Mutations at the interface between a nanobody and archaemetzincin

The surface of archaemetzincin covered by the nanobody consisted of a short stretch of strand, parts of helices and the surrounding loops, and it presented a mixture of acidic and hydrophobic side chains. All structures and binding outcomes described here were computed rather than measured.

Target sequence: MAGKIVIVPIGEVDGGILESLQDSIGKILEKEVCMGQALNPPDFAYNGRRKQYFSSAILLKLKEVEREIGDRVLGVVDFDLYVPSLNFVFGEADLENRVAIISLCRLRQEFYGLSEDMEQFKERVLKEGIHELGHTYGLGHCSNPLCVMHFSNRLLDTDIKKASLCPQCGKRFKQGRLSPD

Starting nanobody sequence: QVQLVETGGGLVQTGGSLRLSCKASGRTFSIAAMGWFRQAPGKERDFVAKIFRNGREITYADSVKGRFTISRDNASNMVYLLMNNLKPEDTAVYYCAATSIWNRYSNSPEYYKYWGQGTQVTVSS

Predicted starting complex, target first:
């Protein structure tokens, strides 16, 4: 269908993870995926007391990325994100402006003092990326615990679900791509 | 590009009920969630309830849980707030609000881009 996905790294993000994410999203969502120009984190979004960036402020920056009608932007950061009233978030999405963001840092085992698991990390990144992109196509959370749109309270929930849309969400995904105006 | 119009406010006695309605028009396909906030004189806007477009993801403020019910009719782009067992402290201007942000945890007004003009609810003793 019309529209591509533009991955925009913000700050320092490992190129190997970005390439893996680009390839896998393209295969799973059957969309053209390209890399956009990298951005610097906005200074006003940083909260020194939390040592975190305000997620919604980054989303505002992402909506300024030049692209064609129907395109989605997925921002990828490797620093910690928050929204008010929460200690952190893995990502956030804006349906109207067709932008989303994911944060990598808490998806690594090393963040929790555990041994590195690159395969698990890549899978978690992919699942979070597709989940937030799904919101930009109008998908809500799915009750099927194996669907990528299932809400993850914990990383265990993310590890259980698949990176793919269930049949019902897949049908809605195609419908969501049809009404941009 | 989204307009919200509230109806259903009014004067009611303690223990009574009201149903508020909010009609959304314009580019409603870009709304992720709609909800209700309220503002008493001299106070900030307080979150009351929200419902996402899937009709299943609902959040209530603790102060109204069990008394208020939010519901949604996507075919008509209507959101309703059924308010039962009303108390004087429920007196406020009630605002319908809409957001394109899919963040189920934040109930802060800054996440809502679109707002109605408000409807007064007054609960007398």
């Amino acid at each position: 269908m019309a529209g591509k996905i533009v991955i925009v790294p913000i700050g320092e993000v490992d190129g190997g993870i970005l390439e893996s994410l680009q390839d896998s999203i393209g295969k799973i969502l059957e969309k053209e995926v390209c890399m956009g120009q990298a951005l610097n984190p906005p200074d006003f979004a940083y909260n020194g007391r939390r040592k975190q960036y305000f997620s919604s402020a980054i989303l505002l920056k992402l909506k300024e990325v030049e692209r064609e009608i129907g395109d989605r932007v997925l921002g990828v950061v490797d620093f910690d994100l928050y929204v008010p009233s929460l200690n952190f978030v893995f990502g956030e999405a804006d349906l109207e402006n067709r932008v989303a963001i994911i944060s990598l840092c808490r998806l690594r085992q090393e963040f929790y003092g555990l041994s590195e698991d690159m395969e698990q990390f890549k899978e978690r990144v992919l699942k979070e990326g597709i989940h937030e992109l799904g919101h930009t196509y109008g998908l809500g959370h799915c009750s099927n615990p194996l669907c990528v749109m299932h809400f993850s309270n914990r990383l265990l929930d993310t590890d259980i679900k698949k990176a793919s849309l269930c049949p019902q969400c897949g049908k809605r995904f195609k419908q969501g791509r049809l009404s941009p105006d | 590009q989204v307009q919200l119009v509230e109806t259903g406010g009014g004067l009611v006695q303690t223990g009574g009920s009201l149903r508020l309605s909010c009609k959304a028009s314009g580019r409603t396909f870009s709304i992720a969630a709609m909800g209700w906030f309220r503002q008493a004189p001299g106070k900030e806007r307080d979150f009351v309830a929200k419902i996402f477009r899937n009709g299943r993801e609902i959040t209530y403020a603790d102060s109204v849980k069990g008394r208020f019910t939010i519901s949604r009719d996507n075919a008509s782009n209507m959101v309703y707030l059924l308010m039962n067992n009303l108390k004087p402290e429920d007196t406020a201007v009630y605002y319908c609000a809409a957001t394109s942000i899919w963040n189920r945890y934040s109930n802060s007004p800054e996440y809502y881009k679109y707002w109605g003009q408000g409807t007064q609810v007054t609960v007398s003793s």

Residues were numbered sequentially along each chain, not by an antibody convention. Each design was made from, and compared with, the best sequence so far, termed the baseline.

The mutation W102F altered the binder's CDR3, where Trp102 formed a backbone hydrogen bond with target Ala93 and lay against target His135, Gly138, Leu139 and Gly140. Predicted binding after W102F was stronger, and this design became the baseline. Phe102 kept the backbone bond and rested on target Leu95, His135 and Gly140, while binder Ser100 gained contact with target Leu95 and binder Tyr111 left target Val83 and Pro84. The smaller ring probably fitted this patch more comfortably.

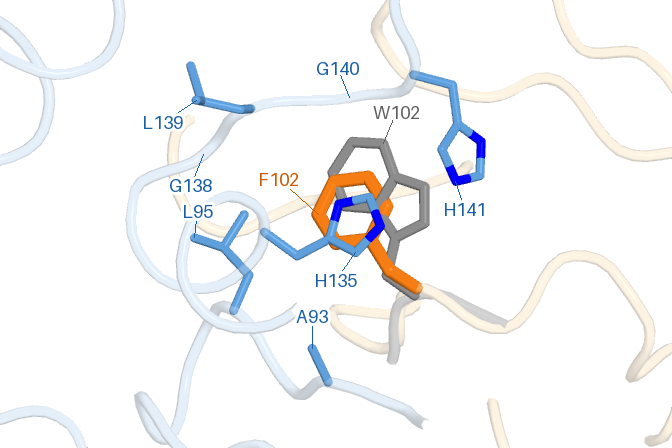
W102F, with the old side chain in gray, the new one in orange and target residues, including Ala93, Leu95, His135 and Gly140, in blue. These views use one predicted model apiece and draw its polar contacts as dashes; a bond that most other predictions lack is treated as absent in the text.

N107T replaced a CDR3 asparagine that had no persistent contact with the target. Modelled binding was preserved, and the baseline stood. Thr107 likewise found no lasting partner, which may explain the tolerance.

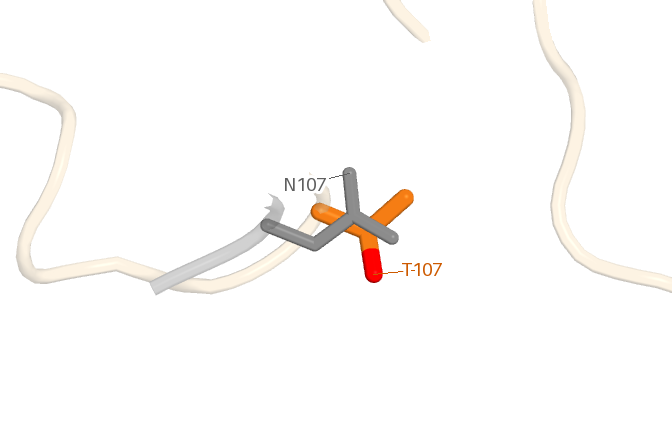
N107T, with no target residue near enough to be drawn.

In CDR1, F29H changed a phenylalanine that only grazed target Leu95 and Ser179. Introducing it left the predicted affinity about the same, so it was not retained. His29 brushed target Leu95 and Pro180, suggesting that neither ring contributed much.

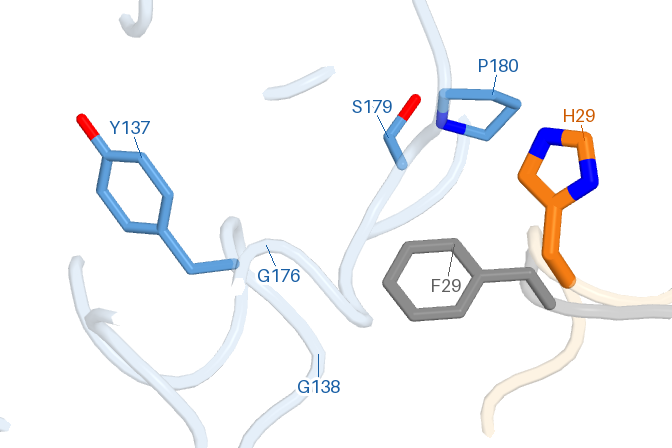
F29H with target Tyr137, Gly138, Ser179 and Pro180.

F102M exchanged the ring resting on target Leu95, His135 and Gly140 for a flexible thioether. Relative to the baseline, computed binding was worse, and Phe102 stayed. Methionine held the backbone bond to target Ala93 but packed only against target His135. A flat ring seemed to cover this surface better than a nonpolar chain.

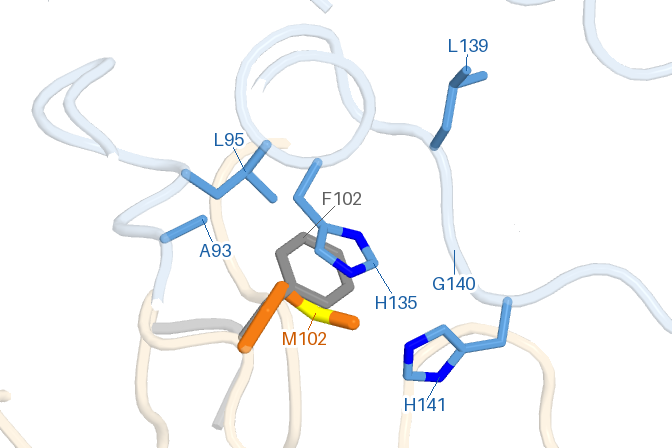
F102M with target Ala93, Leu95, His135 and Gly140.

S106R placed arginine at a CDR3 position where serine made no stable target contact. With this swap the nanobody ended up a weaker predicted binder, and the mutation was dropped. Arg106 formed a salt bridge with target Glu92, touched target Val83 and hydrogen-bonded to target Ser56, but binder Tyr111 lost both its hydrogen bond and its packing with that serine. The new interactions may have displaced a more valuable one.

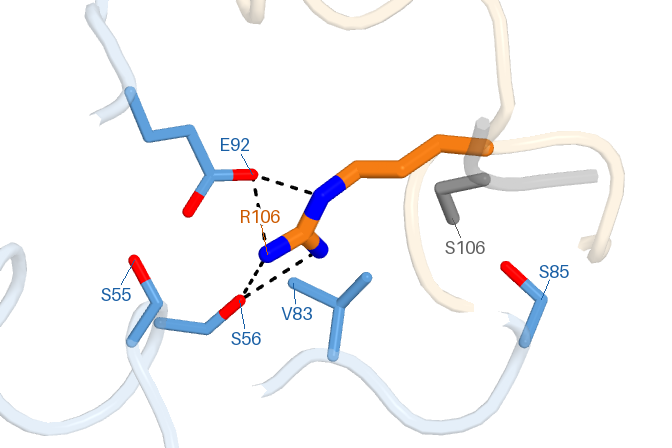
S106R with target Ser56, Val83 and Glu92.

S100V changed a CDR3 serine that hydrogen-bonded to target Asp94, paired with the backbone of target Leu95 and lay against that leucine and target Glu96. Binding after S100V was predicted to be weaker, so serine was kept. Valine maintained the backbone pairing and the Glu96 contact but lost the bond to Asp94 and the packing on Leu95. The missing hydroxyl was a likely cause.

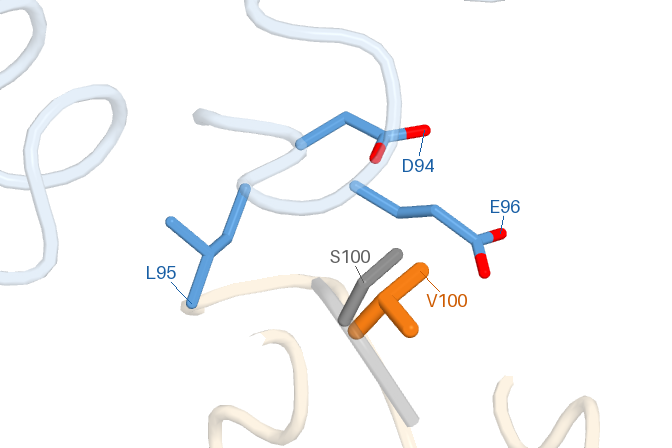
S100V with target Asp94, Leu95 and Glu96.

F102N substituted a small amide for the ring that covered target Leu95, His135 and Gly140. Modelled binding was severely impaired, and the design was discarded. The complex could not be modelled reliably, leaving its contacts unknown. Asparagine was presumably too small and polar for a site that had preferred phenylalanine to both tryptophan and methionine.

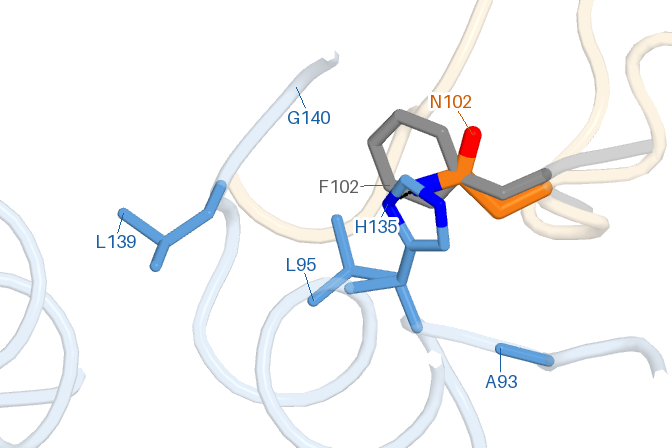
F102N with target Ala93, Leu95, His135 and Gly140.

R104K altered a CDR3 arginine that lay along target His141 and Phe151. Introducing lysine roughly maintained the predicted affinity, and the baseline was unchanged. Lys104 retained only the Phe151 contact, so another long, positively charged side chain appeared sufficient.

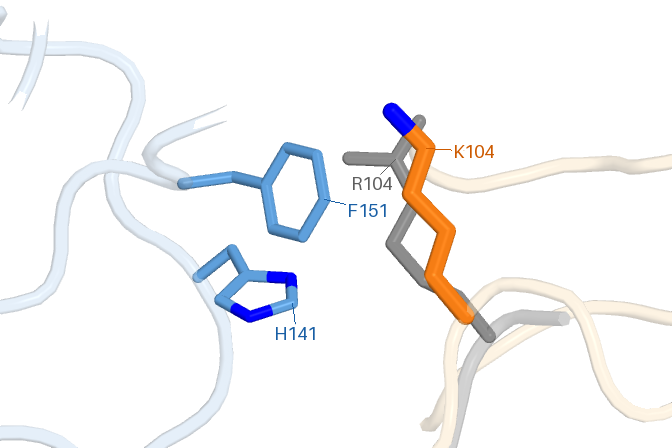
R104K with target His141 and Phe151.

Y111I removed the CDR3 tyrosine that both touched and hydrogen-bonded to target Ser56. Against the baseline, predicted binding was worse, and tyrosine remained. Ile111 had no sustained target contact, probably because it lacked the reach and the hydroxyl of tyrosine.

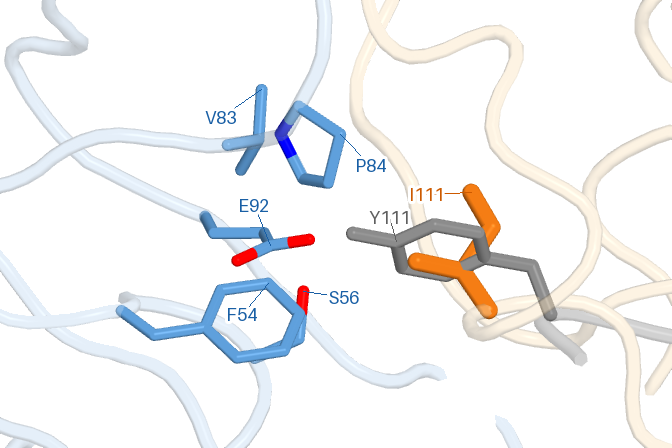
Y111I with target Phe54, Ser56, Val83 and Pro84.

Y105F deleted the hydroxyl of a CDR3 tyrosine that contacted target Leu86 and Phe151 and bonded through its backbone to target Ser85. The resulting nanobody was expected to bind much like the baseline and was not carried forward. Phe105 kept the Ser85 bond and the Leu86 contact but left Phe151, implying that both the hydroxyl and the Phe151 contact were dispensable here.

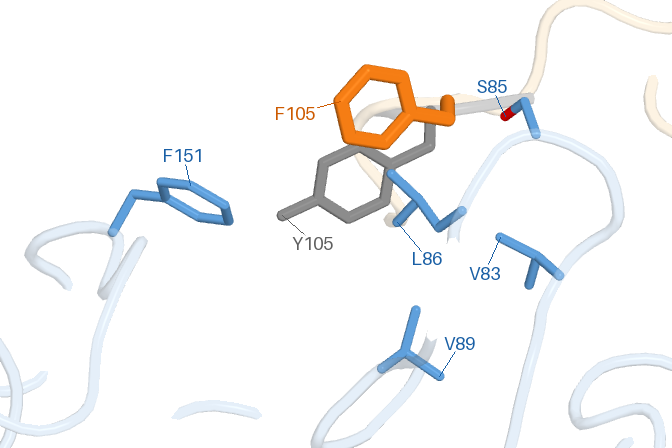
Y105F with target Ser85, Leu86 and Phe151.

R104L put leucine in place of the arginine lying on target His141 and Phe151. Computed binding after R104L was far weaker, and arginine was retained. No dependable arrangement of the complex emerged. Since lysine had been tolerated, the position probably needed length, positive charge or both.

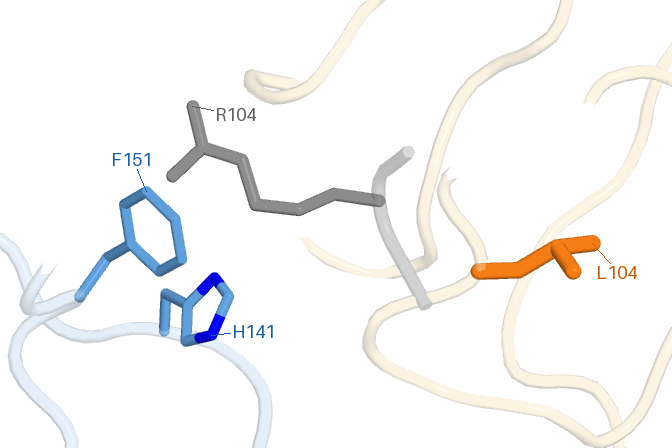
R104L with target His141 and Phe151.

S30V changed a CDR1 serine that sat against target Glu96. Predicted binding was improved, and the mutation joined W102F in the baseline. Val30 touched the same glutamate, so the contacts did not explain the gain.

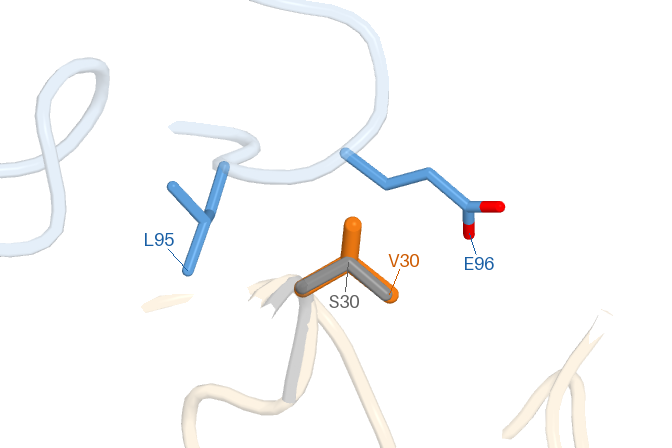
S30V with target Leu95 and Glu96.

R104K was then made on this baseline, in which binder Arg104 still met target His141 and Phe151. Introducing it again kept the modelled affinity about level, and it was not adopted. As before, lysine contacted only Phe151, suggesting that packing against His141 mattered little at this position.

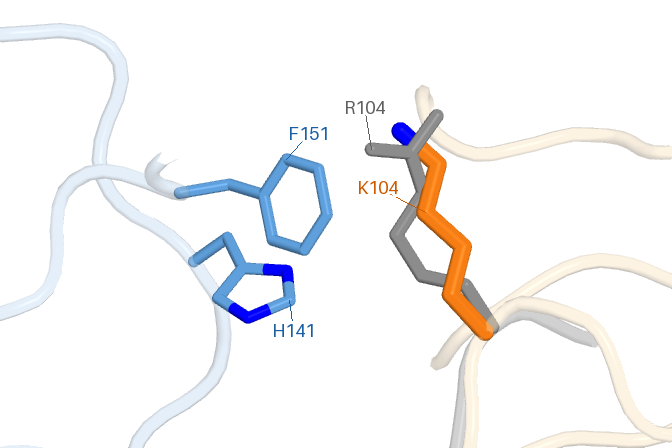
R104K beside target His141 and Phe151.

Y105N replaced the binder tyrosine that now leaned on target Leu86 and made a backbone hydrogen bond to target Ser85. Compared with the baseline, computed binding was better, and the mutation was carried forward. Asn105 stayed against Leu86 without the Ser85 bond, while binder Arg53 in CDR2 gained a hydrogen bond to the backbone of target Gly138. Removing the ring, which Y105F had left in place, may have let the binder settle differently.

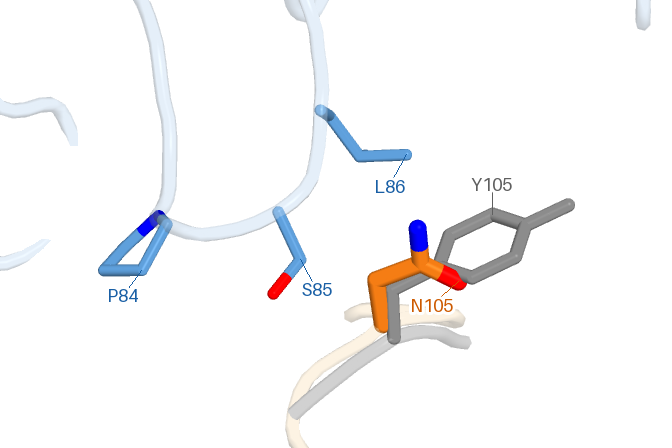
Y105N with target Pro84, Ser85 and Leu86.

In CDR2, R56Y changed an arginine that hydrogen-bonded to the backbone of target His141. With tyrosine swapped in, the nanobody was predicted to bind about as well as the baseline, which was kept. Tyr56 only skimmed target His141 and Ser143, so the lost bond probably had little net value.

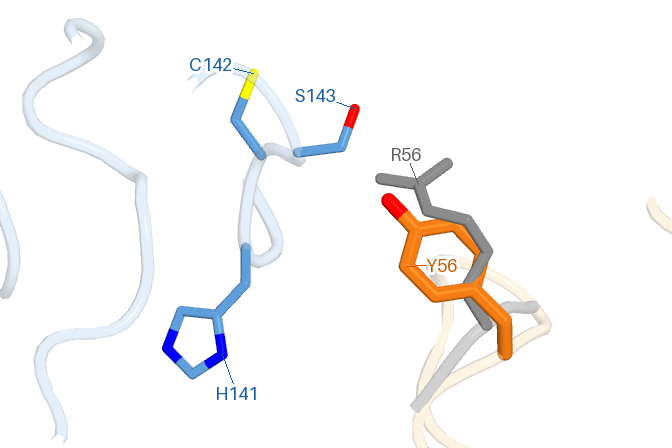
R56Y with target His141, Cys142 and Ser143.

Y111L substituted leucine for the binder tyrosine that was bonded to and resting on target Ser56. Modelled binding was impaired, and the mutation was set aside. Leu111 scarcely reached the serine, and binder Arg53 lost its bond to target Gly138. As with isoleucine, an aliphatic side chain seemed unable to stand in for the phenol.

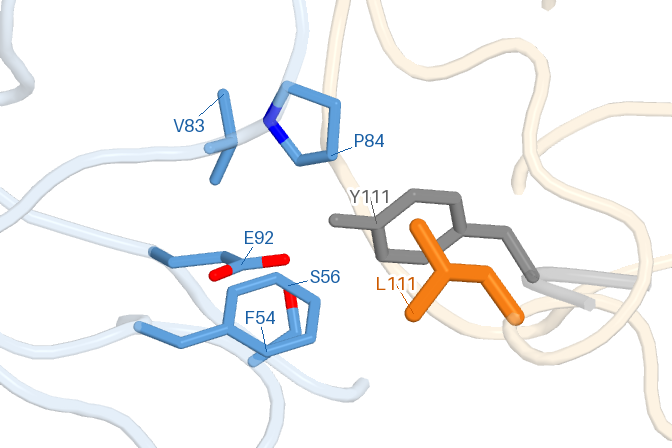
Y111L with target Phe54, Ser56, Val83 and Pro84.

S100D introduced aspartate where binder Ser100 bonded to target Asp94 and the backbone of target Leu95 and touched target Glu96. It greatly lowered the predicted affinity and was rejected. The nanobody could not be placed on the target with any certainty, but repulsion from those acidic neighbors was a plausible cause.

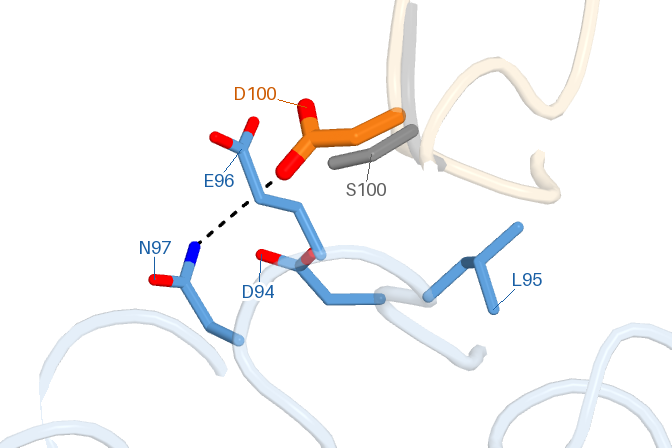
S100D with target Asp94, Leu95, Glu96 and Asn97.

The best design overall was W102F+S30V+Y105N. It was predicted to bind far better than the starting nanobody, and its interface was modelled with confidence.

Final nanobody sequence: QVQLVETGGGLVQTGGSLRLSCKASGRTFVIAAMGWFRQAPGKERDFVAKIFRNGREITYADSVKGRFTISRDNASNMVYLLMNNLKPEDTAVYYCAATSIFNRNSNSPEYYKYWGQGTQVTVSS

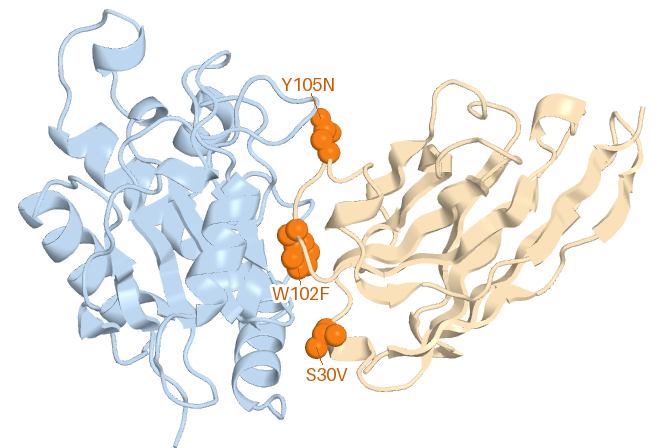
The whole final complex, with the target in pale blue, the binder in pale orange and the side chains of W102F+S30V+Y105N as orange spheres.

Taken together, the predictions favored an interface carried by CDR3, with binder positions 100 and 102 pairing backbone to backbone with target Leu95 and Ala93. Position 102 did best with a compact aromatic ring over target Leu95, His135 and Gly140, and position 100 with a serine bonded to target Asp94. Position 104 called for a long, positive side chain against target Phe151, and position 111 for a tyrosine reaching target Ser56. Asparagine was preferred to either aromatic residue tried at binder position 105. Valine was preferred to serine at binder position 30, beside target Glu96, which also formed salt bridges with the untested binder residues Arg27 and Lys113. The mutations tried at binder positions 29, 56 and 107 made little difference.

In the binder, the predictions most strongly disfavored a small polar residue at 102, an acid at 100 and leucine at 104. They also weighed against methionine at 102, valine at 100, aliphatic residues at 111 and arginine at 106, where added contacts appeared to come at the expense of an existing hydrogen bond.